# A Helical Minibinder Against SsrA-Binding Protein

Target, bacterial SsrA-binding protein: MPNFATNKKALHDYTVIEKFEAGIVLSGPEVKSVKAGQINLKGSYISIDSKSELWLVGAHISSYKPAVSVQTDYQPDRSRKLLLRNKEIDHLRGKSKEKGLTILPISVYTKGSLIKLEIGIVKGKKKQDKRQTIKKREVDREIRRKLKQR

Starting binder: DDDEEEYKEYLEQMLKLIKRQIKELKKLLKKVKKIKNKKKRKKLKKKLKKLLKEAKEVHDYGKKYYKKGDKNTFKKFMKVLGDIEEIKVEVAQ

This is the structural model for those sequences.
Amino acid sequence: MPNFATNKKALHDYTVIEKFEAGIVLSGPEVKSVKAGQINLKGSYISIDSKSELWLVGAHISSYKPAVSVQTDYQPDRSRKLLLRNKEIDHLRGKSKEKGLTILPISVYTKGSLIKLEIGIVKGKKKQDKRQTIKKREVDREIRRKLKQR
Amino acid sequence: DDDEEEYKEYLEQMLKLIKRQIKELKKLLKKVKKIKNKKKRKKLKKKLKKLLKEAKEVHDYGKKYYKKGDKNTFKKFMKVLGDIEEIKVEVAQ
């Protein structure tokens, strides 16, 4: 079972309480980029929107070089929709409201012919590590906002 | 066998998503008409019309056959939904 990326920073800073396996909606070129290992999960997280849909936010997938002509104005850190069973979505929505818990991507791999994202409900290990993680997220969000405003 | 049931659950979610995305693509076509840059407007309009046609075809097929959990149908849905997510970002820029 090939593994294409692991969120080592998340595993270092957080204790994983529960794990879930999600499908991830990707374009054709993005599938090729991910299978080539061109995905970085560092600094990314899972959000649940008002329609109870889950999104991978802030993950970086590089453009697939042979498909450059069809990926004009490509945004490598765009949010990507996740596919989960309804019971899992309901569970995650409940857990997302609990203090001290966060939902983070853990790894990306194939299962059969499908690209899968392992996500986890996680809890911070130390107060100091929590502060550094939050500080980095704020910096990354600020950089993304500046780029979008241009 | 178990893979087919998983594909069926994903296809159900994807069918709802693609129906919504067809509506969103129509709104994006109206938004693209207001883009001042003629080259960008033409390029995006052509991409959006192609994607809208593909989305409608996949939606119509999926409505009939999603319960089979067919892997090739799933891959077609995935590609169309992914392409739509990408172009929504392109238009928003």
């Amino acid at each position: 079972m090939p593994n294409f990326a692991t969120n080592k920073k998340a595993l270092h800073d957080y204790t994983v309480i529960e794990k879930f396996e999600a499908g991830i909606v990707l374009s054709g070129p993005e599938v090729k980029s991910v299978k080539a290992g061109q995905i970085n999960l560092k600094g990314s997280y899972i959000s649940i929107d008002s329609k109870s849909e889950l999104w991978l936010v802030g993950a970086h997938i590089s453009s697939y070089k042979p498909a450059v002509s069809v990926q004009t104005d490509y945004q490598p850190d765009r949010s990507r929709k996740l596919l989960l069973r309804n019971k899992e979505i309901d569970h995650l929505r409940g857990k997302s409201k609990e203090k001290g818990l966060t939902i983070l991507p853990i790894s990306v791999y194939t299962k059969g012919s499908l690209i899968k994202l392992e996500i986890g409900i996680v809890k911070g290990k130390k107060k100091q590590d929590k502060r550094q993680t939050i500080k980095k997220r704020e910096v990354d969000r600020e950089i993304r906002r500046k780029l979008k405003q241009r | 066998d178990d893979d087919e049931e998983e594909y069926k659950e994903y296809l159900e979610q994807m069918l709802k998503l693609i129906k919504r995305q067809i509506k969103e693509l129509k709104k994006l076509l109206k938004k693209v008409k207001k883009i001042k840059n003629k080259k960008k407007r033409k390029k995006l309009k052509k991409k959006l019309k192609k994607l809208l046609k593909e989305a409608k075809e996949v939606h119509d097929y999926g409505k009939k056959y999603y319960k089979k959990g067919d892997k090739n149908t799933f891959k077609k849905f995935m590609k169309v939904l992914g392409d739509i997510e990408e172009i929504k970002v392109e238009v928003a820029q």

The site centers on target strands bearing Gly23, Leu83, Leu114 and Lys116, bordered by loops containing Ser27, Arg78 and Arg85. The binder meets it mainly with its first and third helices. All structures and binding effects here are computed, not measured. Each mutant is compared with the baseline, the best design up to that point.

## 1. Lys71Glu

Binder Lys71, in helix 3, grazes target Ser113. Of the baseline and the Lys71Glu mutant, neither is clearly the better predicted binder, so the baseline stays. The glutamate hydrogen-bonds to Ser113, but binder Tyr10 loses contact with target Gly23, perhaps offsetting the gain.

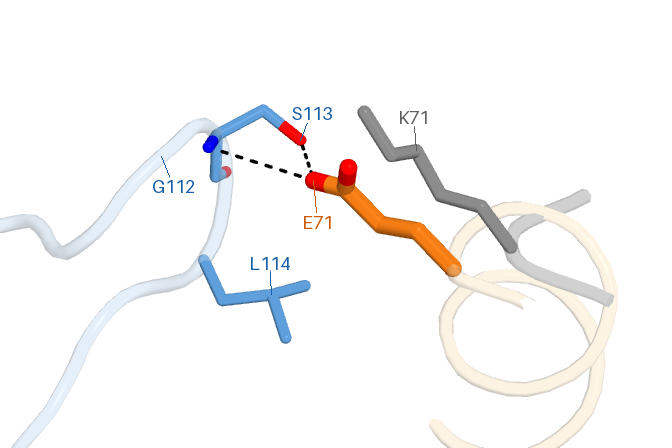
Lys71Glu beside target Ser113 and Leu114, with the old side chain gray, the new one orange and target residues blue. These views use one predicted model apiece and draw its polar contacts as dashes; the text counts only contacts that most of the models share.

## 2. Tyr10Trp and Lys43Arg

In binder helix 1, Tyr10 packs against target Gly23 and Leu83 and hydrogen-bonds to Lys116 and the Gly23 backbone. Lys43, in helix 2, rests on target Thr72. Predicted binding falls far short of the baseline. The mutant cannot be placed reliably on the target; loss of the tyrosine hydroxyl is a plausible cause, though the replacements are not separated.

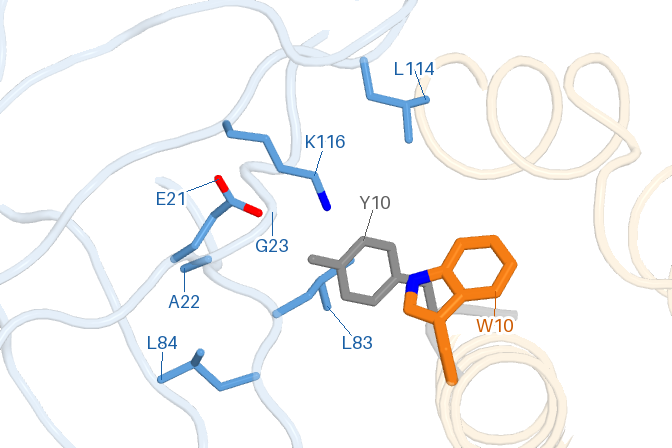
Tyr10Trp with target Gly23, Leu83 and Lys116.

## 3. Arg20His and Gln93Arg

Binder Arg20, in helix 1, forms a salt bridge with target Glu53 near Lys51, while terminal Gln93 lies against target Gln75. With both replaced, the modelled complex is weaker. Its geometry is uncertain, but a short, mostly neutral histidine would be a poor substitute in the salt bridge.

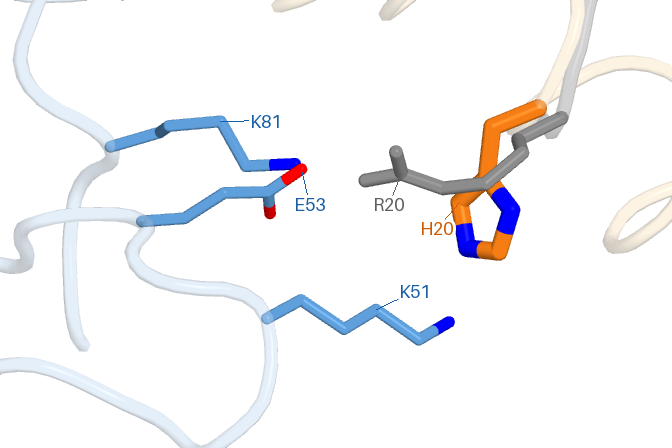
Arg20His with target Lys51, Glu53 and Lys81.

## 4. Lys71Leu and Lys79Ile

These helix 3 lysines brush target Ser113 and Leu26, respectively. Of the two designs, the mutant is the better predicted binder, and it becomes the baseline.

Leu71 packs against target Leu114, while Ile79 only skims the target's Leu26–Gly28 stretch. Binder Glu9 and Asp83 gain hydrogen bonds to the backbone of target Asn86 and Gly28, although Tyr10 loses its Gly23 contacts. The leucine pairing is an appealing explanation, but neither replacement is tested alone.

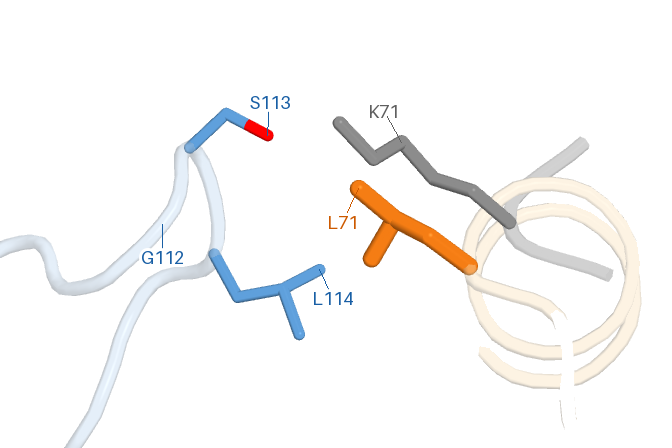
Lys71Leu with target Gly112, Ser113 and Leu114.

## 5. Glu86Val and Glu90Ala

In binder helix 3, Glu86 hydrogen-bonds to target Ser27 and touches Tyr74, close to Glu30. Glu90 lies against target Asp73. Computed binding surpasses the baseline, and both replacements are kept.

Val86 packs against target Tyr74 and Arg78, and Ala90 still touches Asp73. Removing two carboxylates from acidic surroundings probably relieves enough repulsion to outweigh the lost hydrogen bond.

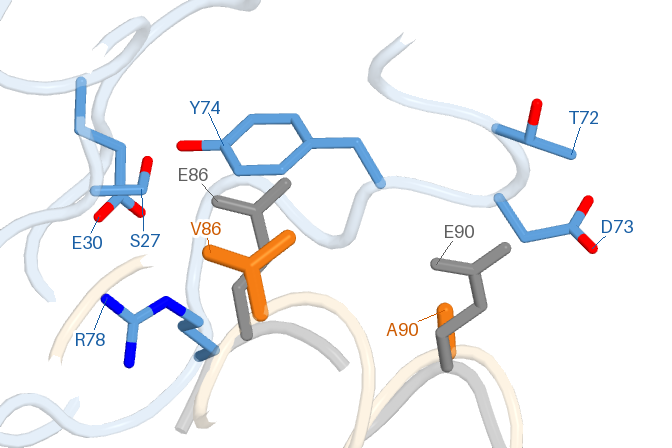
Glu86Val and Glu90Ala with target Glu30, Asp73, Tyr74 and Arg78.

## 6. Glu9Gln

Binder Glu9, in helix 1, lies against target Arg85 and Asn86 and hydrogen-bonds to the Asn86 backbone. With glutamine here, the predicted complex is tighter, and this mutant becomes the baseline.

Gln9 makes the same contacts, while binder Lys43 and Lys47 lose hydrogen bonds to the target backbone, so contacts do not explain the gain. A neutral amide may be cheaper to withdraw from water than a carboxylate.

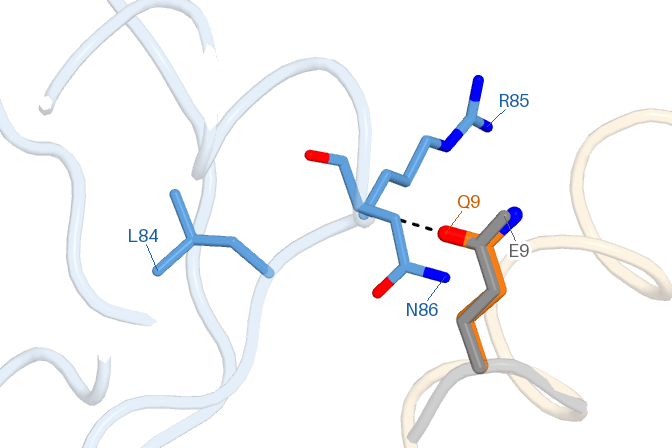
Glu9Gln with target Leu84, Arg85 and Asn86.

## 7. Met78Leu and Ile79Arg

In binder helix 3, Met78 lightly touches target Ile24, Val25, Leu26, Leu83 and Leu114, and Ile79 skims Leu26–Gly28. The baseline is by far the better predicted binder.

Leu78 settles on target Val25 and Arg79 remains peripheral, while binder Tyr10 loses its hydrogen bond to target Lys116 and its packing on Gly23. Branched leucine may fit less easily than flexible methionine, but either replacement could be responsible.

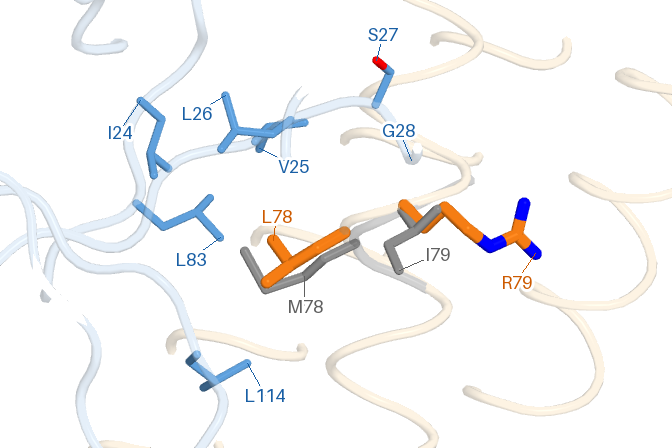
Met78Leu and Ile79Arg with target Ile24 through Gly28, Leu83 and Leu114.

## 8. Tyr10Trp and Lys16Arg

Binder Tyr10 now hydrogen-bonds to target Lys116 and the backbone of Gly23 and Leu83. Lys16, also in helix 1, has no lasting target contact. Modelled binding trails the baseline by a wide margin.

Trp10 packs against target Gly23, Leu83, Leu84 and Lys116 but makes none of those hydrogen bonds, and binder Glu6 loses its salt bridge to Lys116. Since Arg16 stays off the target, the tryptophan is the likelier cause.

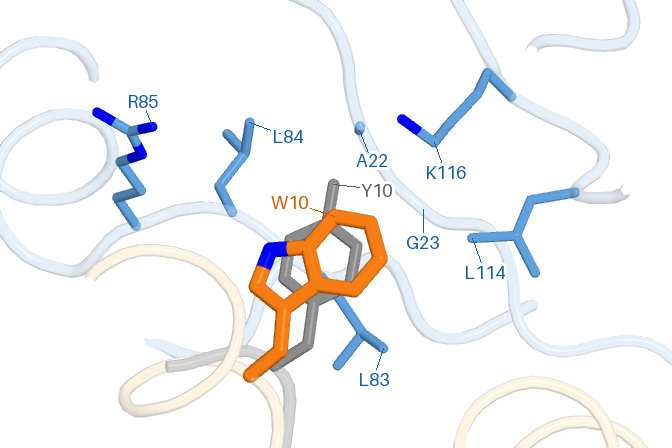
Tyr10Trp with target Gly23, Leu83, Leu84 and Lys116.

## 9. Arg20His and Lys43Met

Binder Arg20 pairs with target Glu53, and Lys43 now rests on target Val70. With both replaced, the computed complex is much weaker.

His20 makes no steady contact, Met43 only grazes target Thr72, and binder Gln9 lets go of target Asn86. The missing salt bridge probably contributes, as suspected in mutant 3.

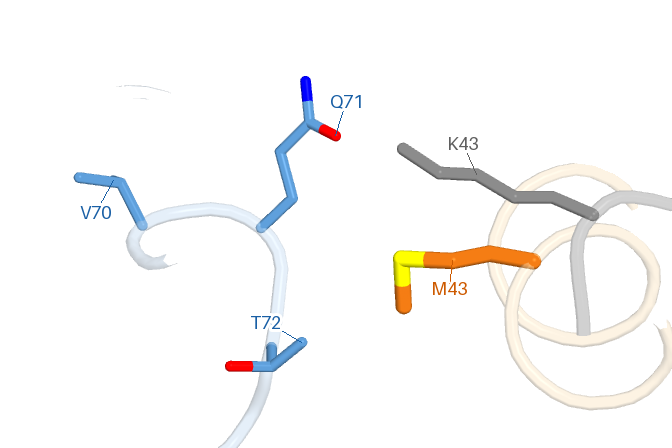
Lys43Met with target Val70, Gln71 and Thr72.

## 10. Ile79Leu and Glu85Asp

Binder Ile79 skims target Leu26–Gly28, and Glu85, further along helix 3, brushes target Arg78. Of the two designs, the baseline is predicted to bind far better.

Leu79 additionally grazes target Val31, and Asp85 forms a salt bridge with Arg78, but binder Tyr10 loses its hold on target Gly23. The local contacts do not explain the decline; aspartate's low helix propensity may contribute.

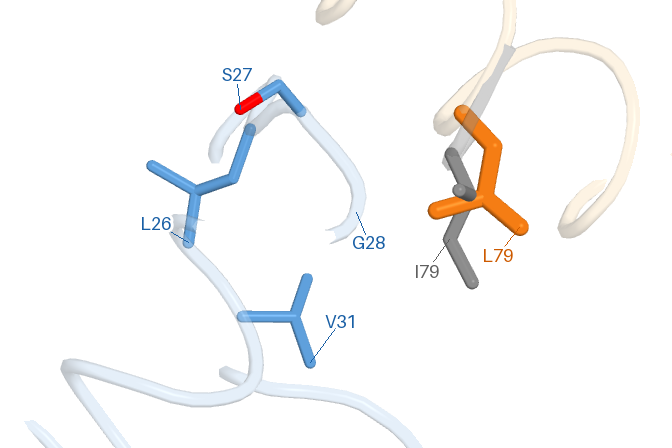
Ile79Leu with target Leu26, Ser27, Gly28 and Val31.

## 11. Asp83Leu

Binder Asp83, in helix 3, packs against target Ser27 and hydrogen-bonds to the Gly28 backbone. Predicted binding by the leucine mutant lags far behind the baseline. Leucine barely reaches Ser27 and cannot accept a hydrogen bond, which probably leaves the backbone at the start of this target helix without a partner.

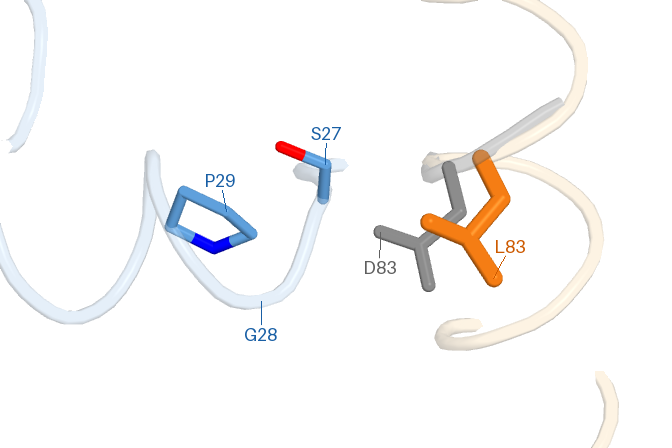
Asp83Leu with target Ser27, Gly28 and Pro29.

## 12. Asp83Thr

Threonine now replaces the same binder aspartate facing target Ser27 and Gly28. The modelled complex is weaker, though the loss is smaller than with leucine. Thr83 touches both residues lightly without the hydrogen bond. Polarity alone seems insufficient; a carboxylate likely suits the partial positive charge at a helix's amino end.

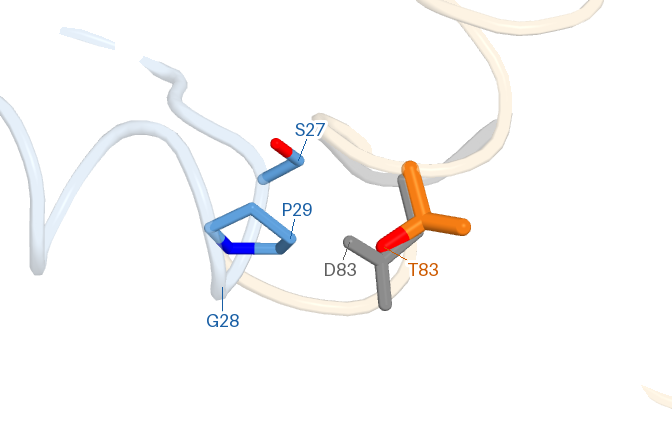
Asp83Thr with target Ser27, Gly28 and Pro29.

## 13. Tyr10Lys

Binder Tyr10, which links target Gly23, Leu83 and Lys116, is here replaced alone. The baseline is much the better predicted binder. No dependable arrangement emerges for the mutant, plausibly because lysine lacks the ring and hydroxyl and brings positive charge toward target Lys116.

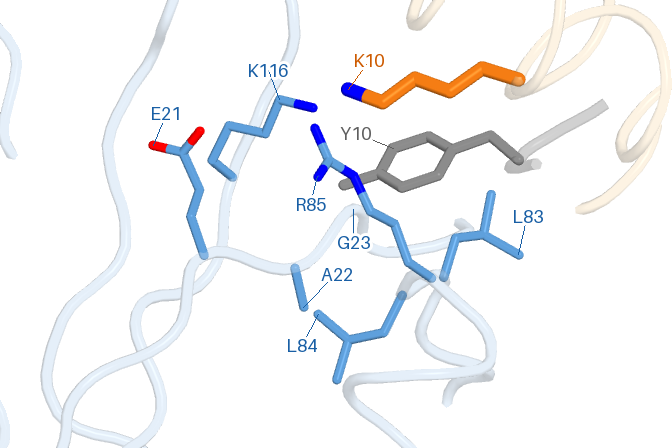
Tyr10Lys with target Gly23, Leu83, Arg85 and Lys116.

## 14. Lys75His

Binder Lys75, in helix 3, lies against target Leu114. Computed binding by the histidine mutant is far below the baseline.

His75 still packs there, so the local contact offers no explanation. Elsewhere, binder Asp2 and Gln9 lose hydrogen bonds to target Arg85 and Asn86 while helix 2 gains others, suggesting that the binder shifts.

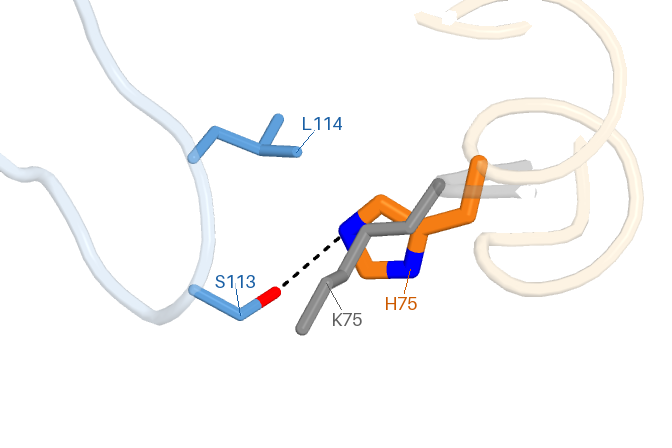
Lys75His with target Ser113 and Leu114.

## 15. Arg20Ala

Binder Arg20, the partner of target Glu53, is here the only residue changed. With alanine in its place, the predicted complex is much weaker.

Ala20 has no lasting target contact, and new interactions elsewhere, including a salt bridge from binder Glu85 to target Arg78, do not compensate. Together with both Arg20His mutants, this suggests that pairing with Glu53 matters despite nearby target Lys51.

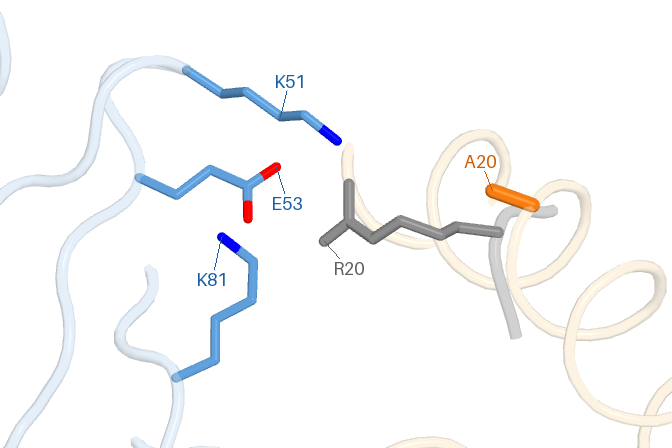
Arg20Ala with target Lys51, Glu53 and Lys81.

## What the target asks of a binder

The best design is mutant 6, carrying Glu9Gln, Lys71Leu, Lys79Ile, Glu86Val and Glu90Ala. It is predicted to bind far better than the starting binder, with a confidently modelled interface.

Final binder: DDDEEEYKQYLEQMLKLIKRQIKELKKLLKKVKKIKNKKKRKKLKKKLKKLLKEAKEVHDYGKKYYKKGDLNTFKKFMIVLGDIEVIKVAVAQ

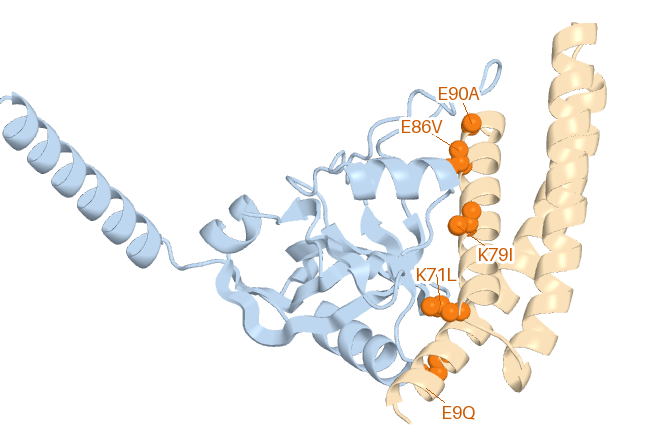
The final complex, with the target pale blue, the binder pale orange and side chains that differ from the start as orange spheres.

The predictions favor three polar anchors on the binder: Tyr10, whose ring and hydrogen bonds engage target Gly23, Leu83 and Lys116; Arg20, reaching target Glu53; and Asp83, meeting the target's Gly28 backbone. At binder position 9, they prefer neutral glutamine to glutamate.

Along helix 3, they favor packing against target Leu114, supplied by binder Leu71, Phe74 and Lys75, and small nonpolar side chains at 86 and 90, near target Glu30 and Asp73. The support for the replacements at 71, 79, 86 and 90 comes from paired changes only.

They disfavor replacing the anchors, putting histidine at binder position 75, and facing the target's acidic residues with carboxylates at 86 and 90. Even conservative changes around binder Met78, Ile79 and Glu85 warrant caution, since both pairs tried there sharply weaken predicted binding.